The target is the lectin-like protein BA14k from Actinomycetes.

Target sequence: MAAGALLGITGAVASTSPASAATGSVSMQAACDNQYPGQGRVARIRTWNAFGWKCVTGVVPVADGPIDVSRQCRTQYRNPSAYSAYRNYSDPYSWYCVF

Starting minibinder: QNNSSSFGSEGTMKDARKYIKDLLAENRDKMKKNKKAAKAVIKMISKDDEAFEAFLDLFQDIMSSAPVESTEEKVALLIKVIEEFLEYLKKKLQ

The predicted pose of the binder on its target:
């Protein structure tokens, strides 16, 4: 199931996959800590939408780092098949994991 | 492209302000004893860019660090943001 699967299939069929798939929240700060270990980066929203998340350091000229939310889902839920999705593009806090 | 929106500071601030105001307003009635404080905060962050920027920093610190699984958890975190923001203002004023 790809990111945004809930957006793409909700209107046609209530479920195109087993309804027993588990979902859970995801920590963006933990994603930054895991992706940039030891750098003290802070998760911040640079553009107010689902894809606006960055890992920010404040150290010039170090650029903001992107967040790989699916990678965090696999780490957080200890499931190599886990992936991320968001419910609303305009809501940066609508991310969740499917695991 | 003149619509490259990465780092569009004005659009980002306006969108964030609307999101946060709507979120606080939607959950204000669930905050019980903090309901009046939430109303005051909504009014303040609507009018004062510096206040909003301080609130936004606290909001992101608190809301980005903890997974939120339920409405009850979300309301508790929003109350925490409000309380920390009011403490910040208190310290700023001495």
């Amino acid at each position: 199931m790809a990111a945004g699967a809930l957006l793409g299939i909700t209107g046609a069929v209530a479920s195109t996959s087993p309804a027993s798939a588990a979902t859970g929240s995801v920590s963006m700060q933990a994603a930054c800590d895991n992706q940039y270990p030891g750098q003290g980066r802070v998760a911040r929203i640079r553009t107010w939408n689902a894809f606006g998340w960055k890992c920010v350091t404040g150290v010039v000229p170090v650029a903001d780092g992107p967040i790989d939310v699916s990678r965090q889902c696999r780490t957080q839920y200890r499931n190599p098949s886990a992936y991320s999705a968001y419910r609303n593009y305009s809501d940066p806090y609508s991310w969740y994991c499917v695991f | 492209q003149n619509n490259s929106s990465s780092f569009g500071s004005e659009g980002t601030m306006k969108d964030a302000r609307k999101y946060i105001k709507d979120l606080l307003a939607e959950n204000r009635d669930k905050m019980k004893k903090n309901k009046k404080a939430a109303k005051a905060v909504i009014k303040m962050i609507s009018k004062d860019d510096e206040a909003f920027e301080a609130f936004l920093d606290l909001f992101q610190d608190i809301m980005s660090s903890a997974p939120v699984e339920s409405t009850e958890e979300k309301v508790a975190l929003l109350i925490k943001v409000i309380e920390e923001f009011l403490e910040y203002l208190k310290k700023k004023l001495q």

Every structure and outcome here is computed, with each verdict resting on a prediction model's interface score and none confirmed by experiment.

## Variant 1: Y19→R

We begin with Y19→R, which is far inferior to the starting design by the score. The tyrosine, in binder helix 1, rests against target W48, D91 and Y93 and hydrogen-bonds to D91. With arginine, the model cannot place the binder reliably. Arginine could in principle pair with that aspartate, but apparently cannot replace a ring among aromatic neighbours.

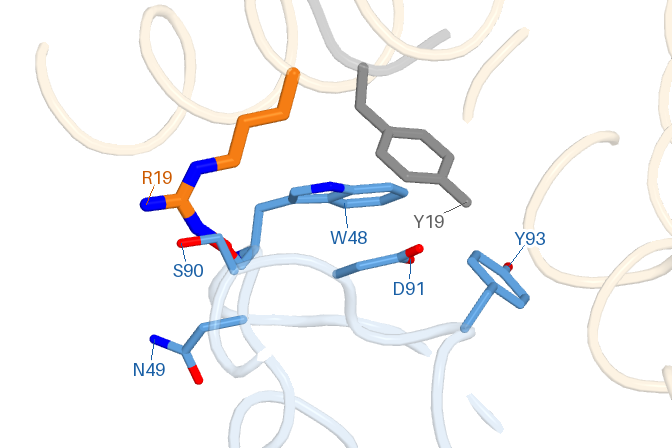
Y19→R, with the old side chain gray, the new one orange, and target residues including W48, D91 and Y93 blue. Only one of the repeated predictions is pictured each time, with dashes for its possible hydrogen bonds; a bond that most other predictions lack is treated as absent in the text.

## Variant 2: M63→E

Next, in helix 3, M63→E is inferior by the score. Methionine lies against target Y93, and glutamate leaves the docking uncertain. A charge is probably unwelcome on that aromatic surface.

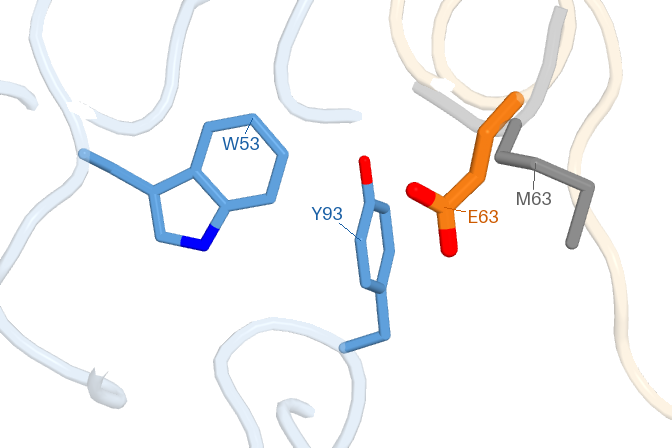
M63→E laid onto the earlier pose, beside target W53 and Y93.

## Variant 3: Y19→G/Q60→Y/D61→E/P67→M

Together, Y19→G/Q60→Y/D61→E/P67→M prove far inferior. Besides removing the ring at 19, they alter binder Q60, which hydrogen-bonds to the target's I45 backbone, D61, which forms a salt bridge with target R44, and loop residue P67, which touches target S25 and S27. No dependable complex emerges, and we cannot blame any one edit.

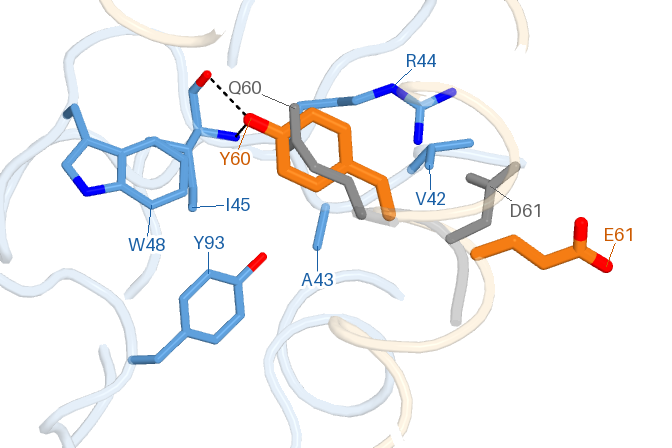
Q60→Y/D61→E near target R44, I45, W48 and Y93.

## Variant 4: S6→K/Y19→D/D61→H/S65→T

By the score, S6→K/Y19→D/D61→H/S65→T is also far inferior. Binder S6 and S65 have no consistent partners to lose, so the unresolved docking more likely reflects an acid placed near target D91, or the loss of the acid facing target R44.

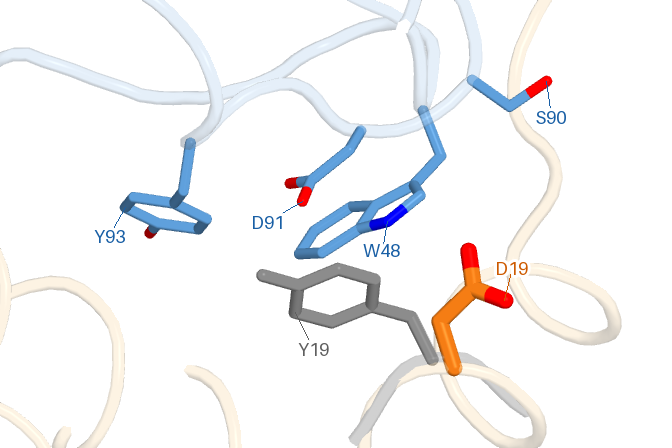
Y19→D laid onto the earlier pose, near target W48, D91 and Y93.

## Variant 5: A16→V

A16→V comes out far inferior. This helix 1 alanine sits against target W48, and with valine the binder finds no convincing position. Valine branches right beside the backbone, which may fit poorly here or strain the helix.

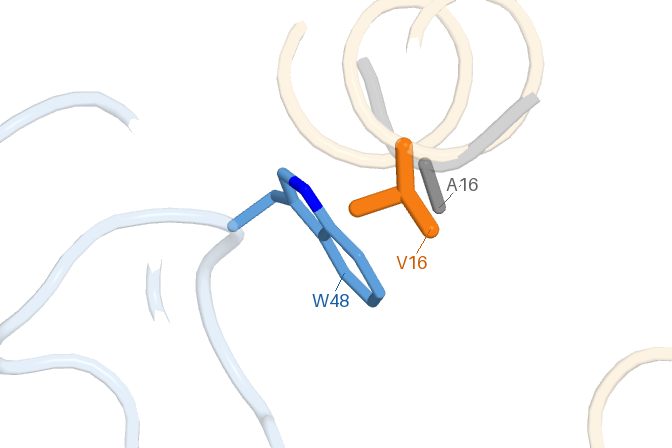
A16→V laid onto the earlier pose, beside target W48.

## Variant 6: Y19→M/D61→Q

The score rates Y19→M/D61→Q far inferior. Methionine offers target W48 and Y93 a hydrophobic chain but no ring, while glutamine offers target R44 no charge. Either loss could explain why the binder's placement becomes unreliable.

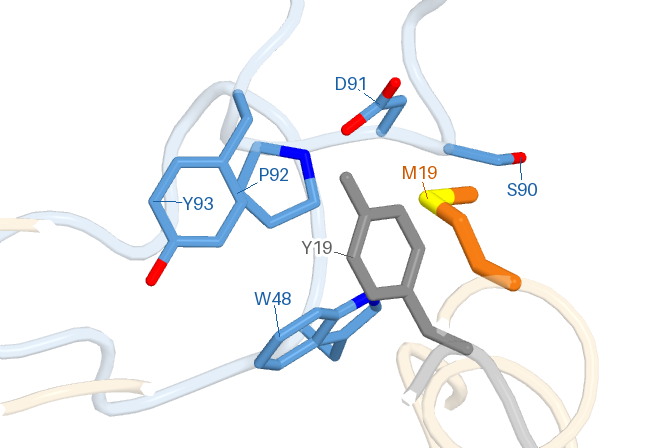
Y19→M among target W48, D91 and Y93.

## Variant 7: T12→D/Q60→M

T12→D/Q60→M scores about level with the start, which remains the current lead. In helix 1, threonine only grazes the target, whereas aspartate meets target T47 and hydrogen-bonds to the W48 backbone. Methionine still touches target R44 and I45 but cannot make glutamine's hydrogen bond. Gains and losses may cancel.

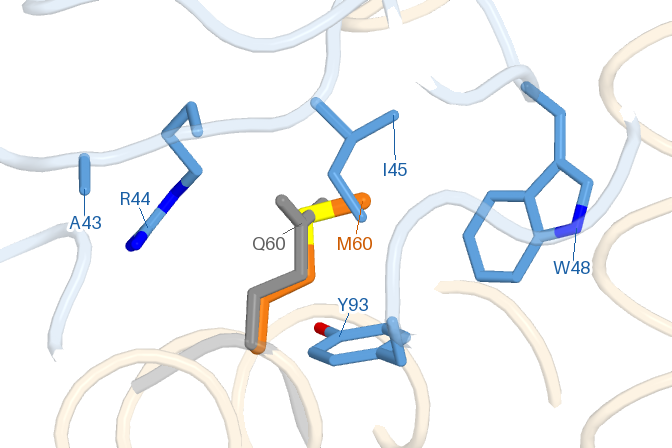
Q60→M beside target R44, I45 and W48.

## Variant 8: P67→S

P67→S leaves the score essentially unchanged. The binder loop trades proline's packing against target S25 and S27 for hydrogen bonds to target S25 and Q76. Such bonds compete with water, so they may bring little net benefit.

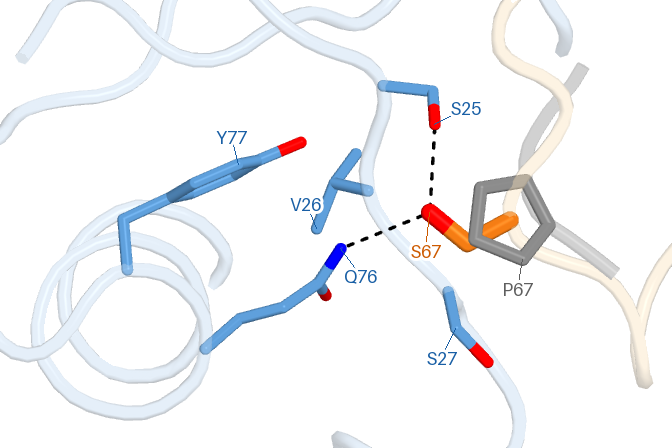
P67→S near target S25, S27 and Q76.

## Variant 9: G8→L/K30→L

G8→L/K30→L is superior by the score and becomes the current lead. Leucine 8 gives the binder's N-terminal loop a contact with target R46 that glycine lacks. The binder shifts, and its N2 and N3 make backbone hydrogen bonds to target R46 and R44. Position 30, in helix 1, has no stable target contact either way, so position 8 is the likelier contributor, though neither edit is tested alone.

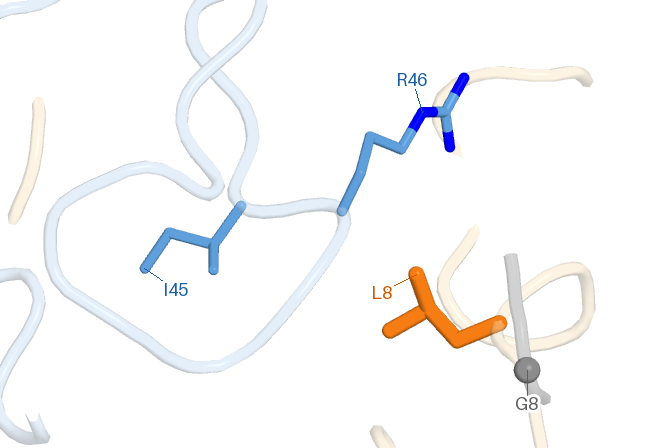
G8→L beside target I45 and R46, with the old binder laid onto the new pose.

## Variant 10: N2→K/Y19→H/D61→S/E69→I

Against that lead, N2→K/Y19→H/D61→S/E69→I is inferior. Histidine keeps a ring against target W48 and D91 but loses Y93. The binder also gives up its N2 bond to target R46, its salt bridge to target R44 and most of position 69's packing near target S25. Several losses may add up.

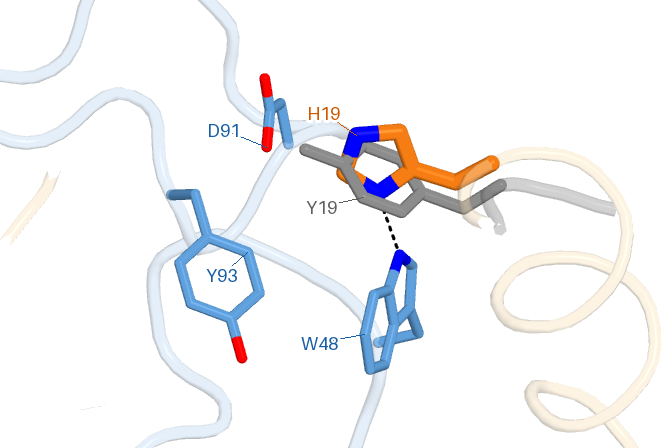
Y19→H with target W48, D91 and Y93.

## Variant 11: Q60→I

On its own, Q60→I is far inferior by the score. Isoleucine touches target R44, I45 and W48 but drops the hydrogen bond to I45. The binder moves, losing its N2 and N3 bonds and its S64 contact with target W53. Since methionine lacks the same bond and is tolerated alongside T12→D, isoleucine's branched shape may be part of the problem.

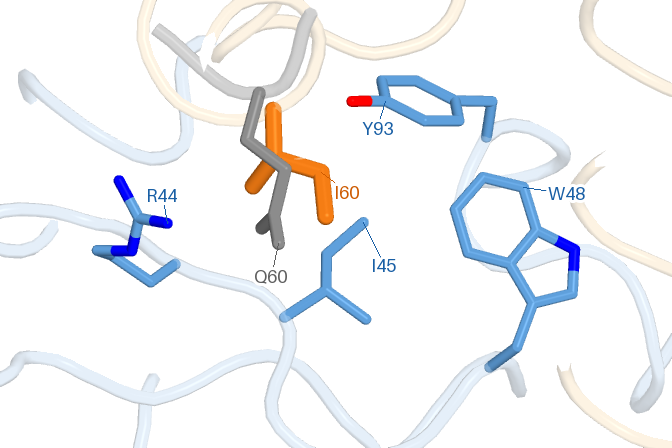
Q60→I among target R44, I45, W48 and Y93.

## Variant 12: F59→A

With F59→A, we get a far inferior score. The helix 3 phenylalanine leans on target Y93, and trimming it to a methyl leaves no trustworthy docking. That ring probably supports the core of the interface.

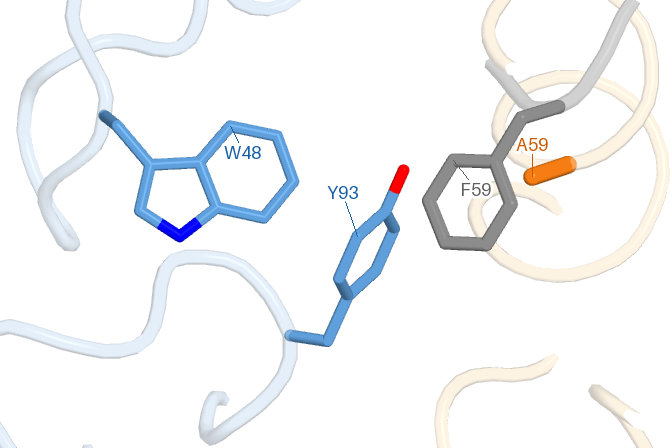
F59→A beside target W48 and Y93.

## Variant 13: D61→F

D61→F is inferior to the current lead. The salt bridge to target R44 gives way to a glancing touch, and the binder's N2 and N3 bonds disappear. This arginine seems to prefer a polar partner.

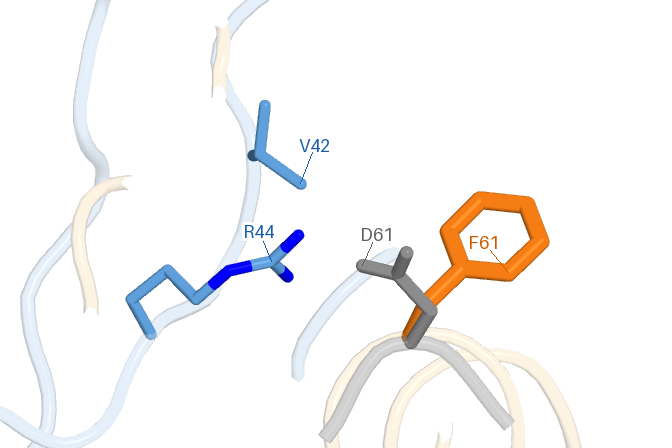
D61→F near target V42 and R44.

## Variant 14: L8→G/L56→M

The pair L8→G/L56→M ranks far inferior. Glycine hardly reaches target R46, and the binder loses its N2 and N3 bonds along with Y19's bond to target D91. In helix 3, methionine touches target W48 as leucine does. This again suggests that leucine 8 matters, although we cannot exclude a cost at 56.

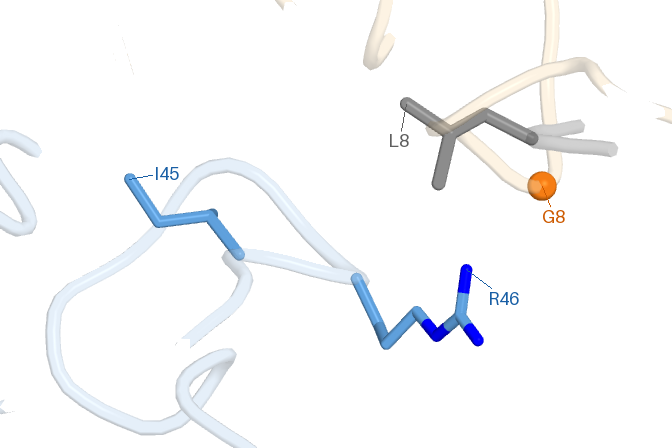
L8→G beside target I45 and R46.

## Variant 15: D57→E/D61→N

D57→E/D61→N roughly ties with the current lead and is not kept. Asparagine 61 reduces the salt bridge with target R44 to a hydrogen bond, while position 57, previously just brushing that arginine, now forms the bridge. The charge can apparently come from one helical turn away.

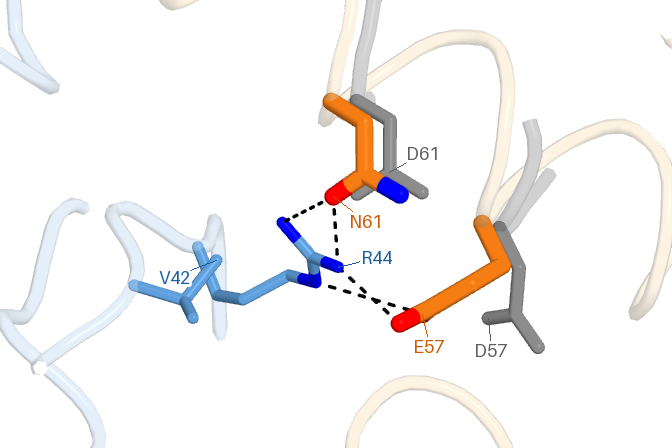
D57→E/D61→N near target V42 and R44.

## Variant 16: F7→D

By the score, F7→D is superior, and it joins the current lead. The loop phenylalanine has no regular partner, and aspartate only skims target R46. Binder E69 regains a hydrogen bond to target S25. Attraction to the arginine is plausible, but the contacts do not really explain the gain.

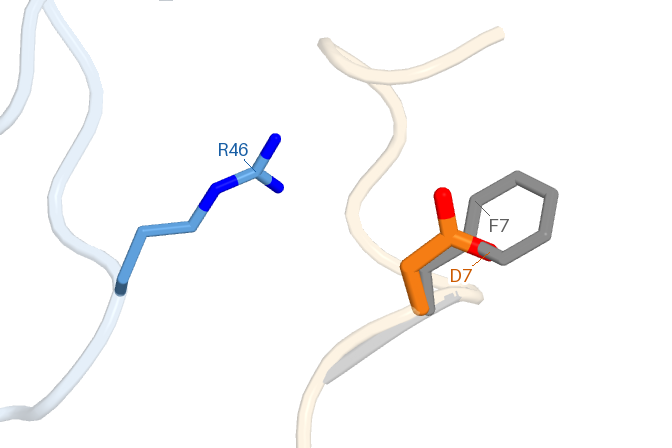
F7→D beside target R46.

## Variant 17: T12→D/D15→K/A16→M/P67→V

T12→D/D15→K/A16→M/P67→V is superior, and all four edits carry forward. In helix 1, aspartate 12 hydrogen-bonds to the target's W48 backbone, lysine 15 keeps the contact with W48, and methionine 16 reaches target I45 as well as W48. Valine's earlier result at 16 may therefore reflect shape more than size.

In the loop, proline 67's contact with target S25 gives way to valine nestling against target M28, Y93 and W95, its backbone hydrogen-bonded to that of V26. Binder E69 gains a salt bridge with target R87, while binder Y19 lets go of target D91. Broader hydrophobic contact plausibly helps, but no single edit can claim the credit.

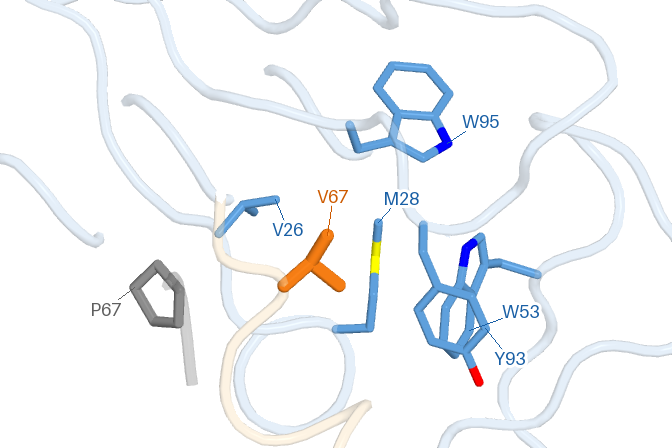
P67→V near target V26, M28, Y93 and W95, with the old binder laid onto the new pose.

## Variant 18: D7→Y/Q60→L/S64→A/E69→K

The score for D7→Y/Q60→L/S64→A/E69→K is far inferior. In the current lead, these positions meet target R46, I45, W53 and R87, respectively; after the edits, no clear binding arrangement emerges. Removing two acids near arginines and glutamine's hydrogen bond could all contribute.

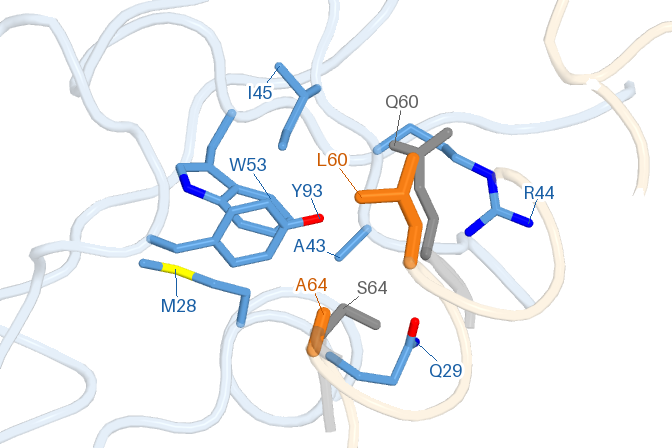
Q60→L/S64→A laid onto the earlier pose, near target M28, Q29, R44, I45 and W53.

## Variant 19: S65→K

S65→K makes no appreciable difference to the score, so the current lead stands. This helix 3 position hydrogen-bonds to target S27 through its backbone both before and after, which probably explains why the side chain matters little.

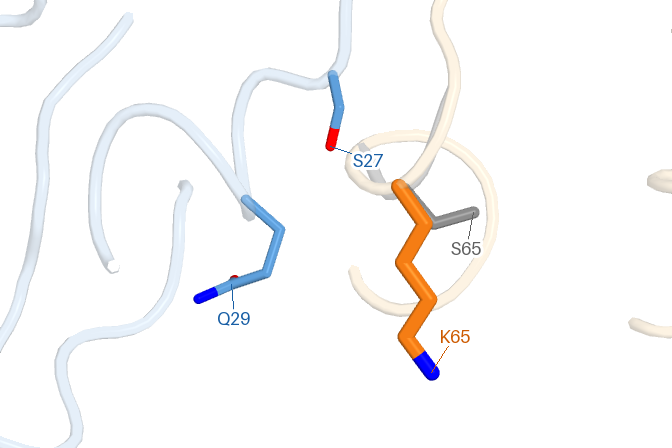
S65→K beside target S27 and Q29.

## What the predictions favor

The best design is variant 17, far superior to the start by the score and with a confidently predicted interface. It carries F7→D/G8→L/T12→D/D15→K/A16→M/K30→L/P67→V.

Final sequence: QNNSSSDLSEGDMKKMRKYIKDLLAENRDLMKKNKKAAKAVIKMISKDDEAFEAFLDLFQDIMSSAVVESTEEKVALLIKVIEEFLEYLKKKLQ

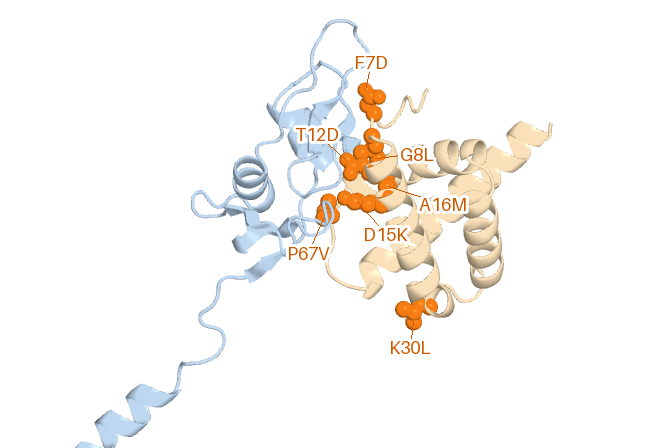
The whole final complex, with the target pale blue, the binder pale orange and side chains that differ from the start as orange spheres.

So what does this target want? The predictions favor covering its W48 and Y93 with aromatic rings at binder positions 19 and 59 and flexible hydrophobic chains at 16 and 63. The best design extends that surface with leucine 8 against target R46 and valine 67 against target M28, Y93 and W95, though both arrive with other edits.

Around this core, the predictions favor acids near the target's arginines: binder 7 near R46, 61 or 57 near R44, and 69 near R87. Aspartate 12 and glutamine 60 on the binder supply hydrogen bonds to the target's backbone. They argue against removing either aromatic ring, putting an acid at 63, leaving target R44 without an acidic partner, or placing side chains that branch next to the backbone at helical positions 16 and 60.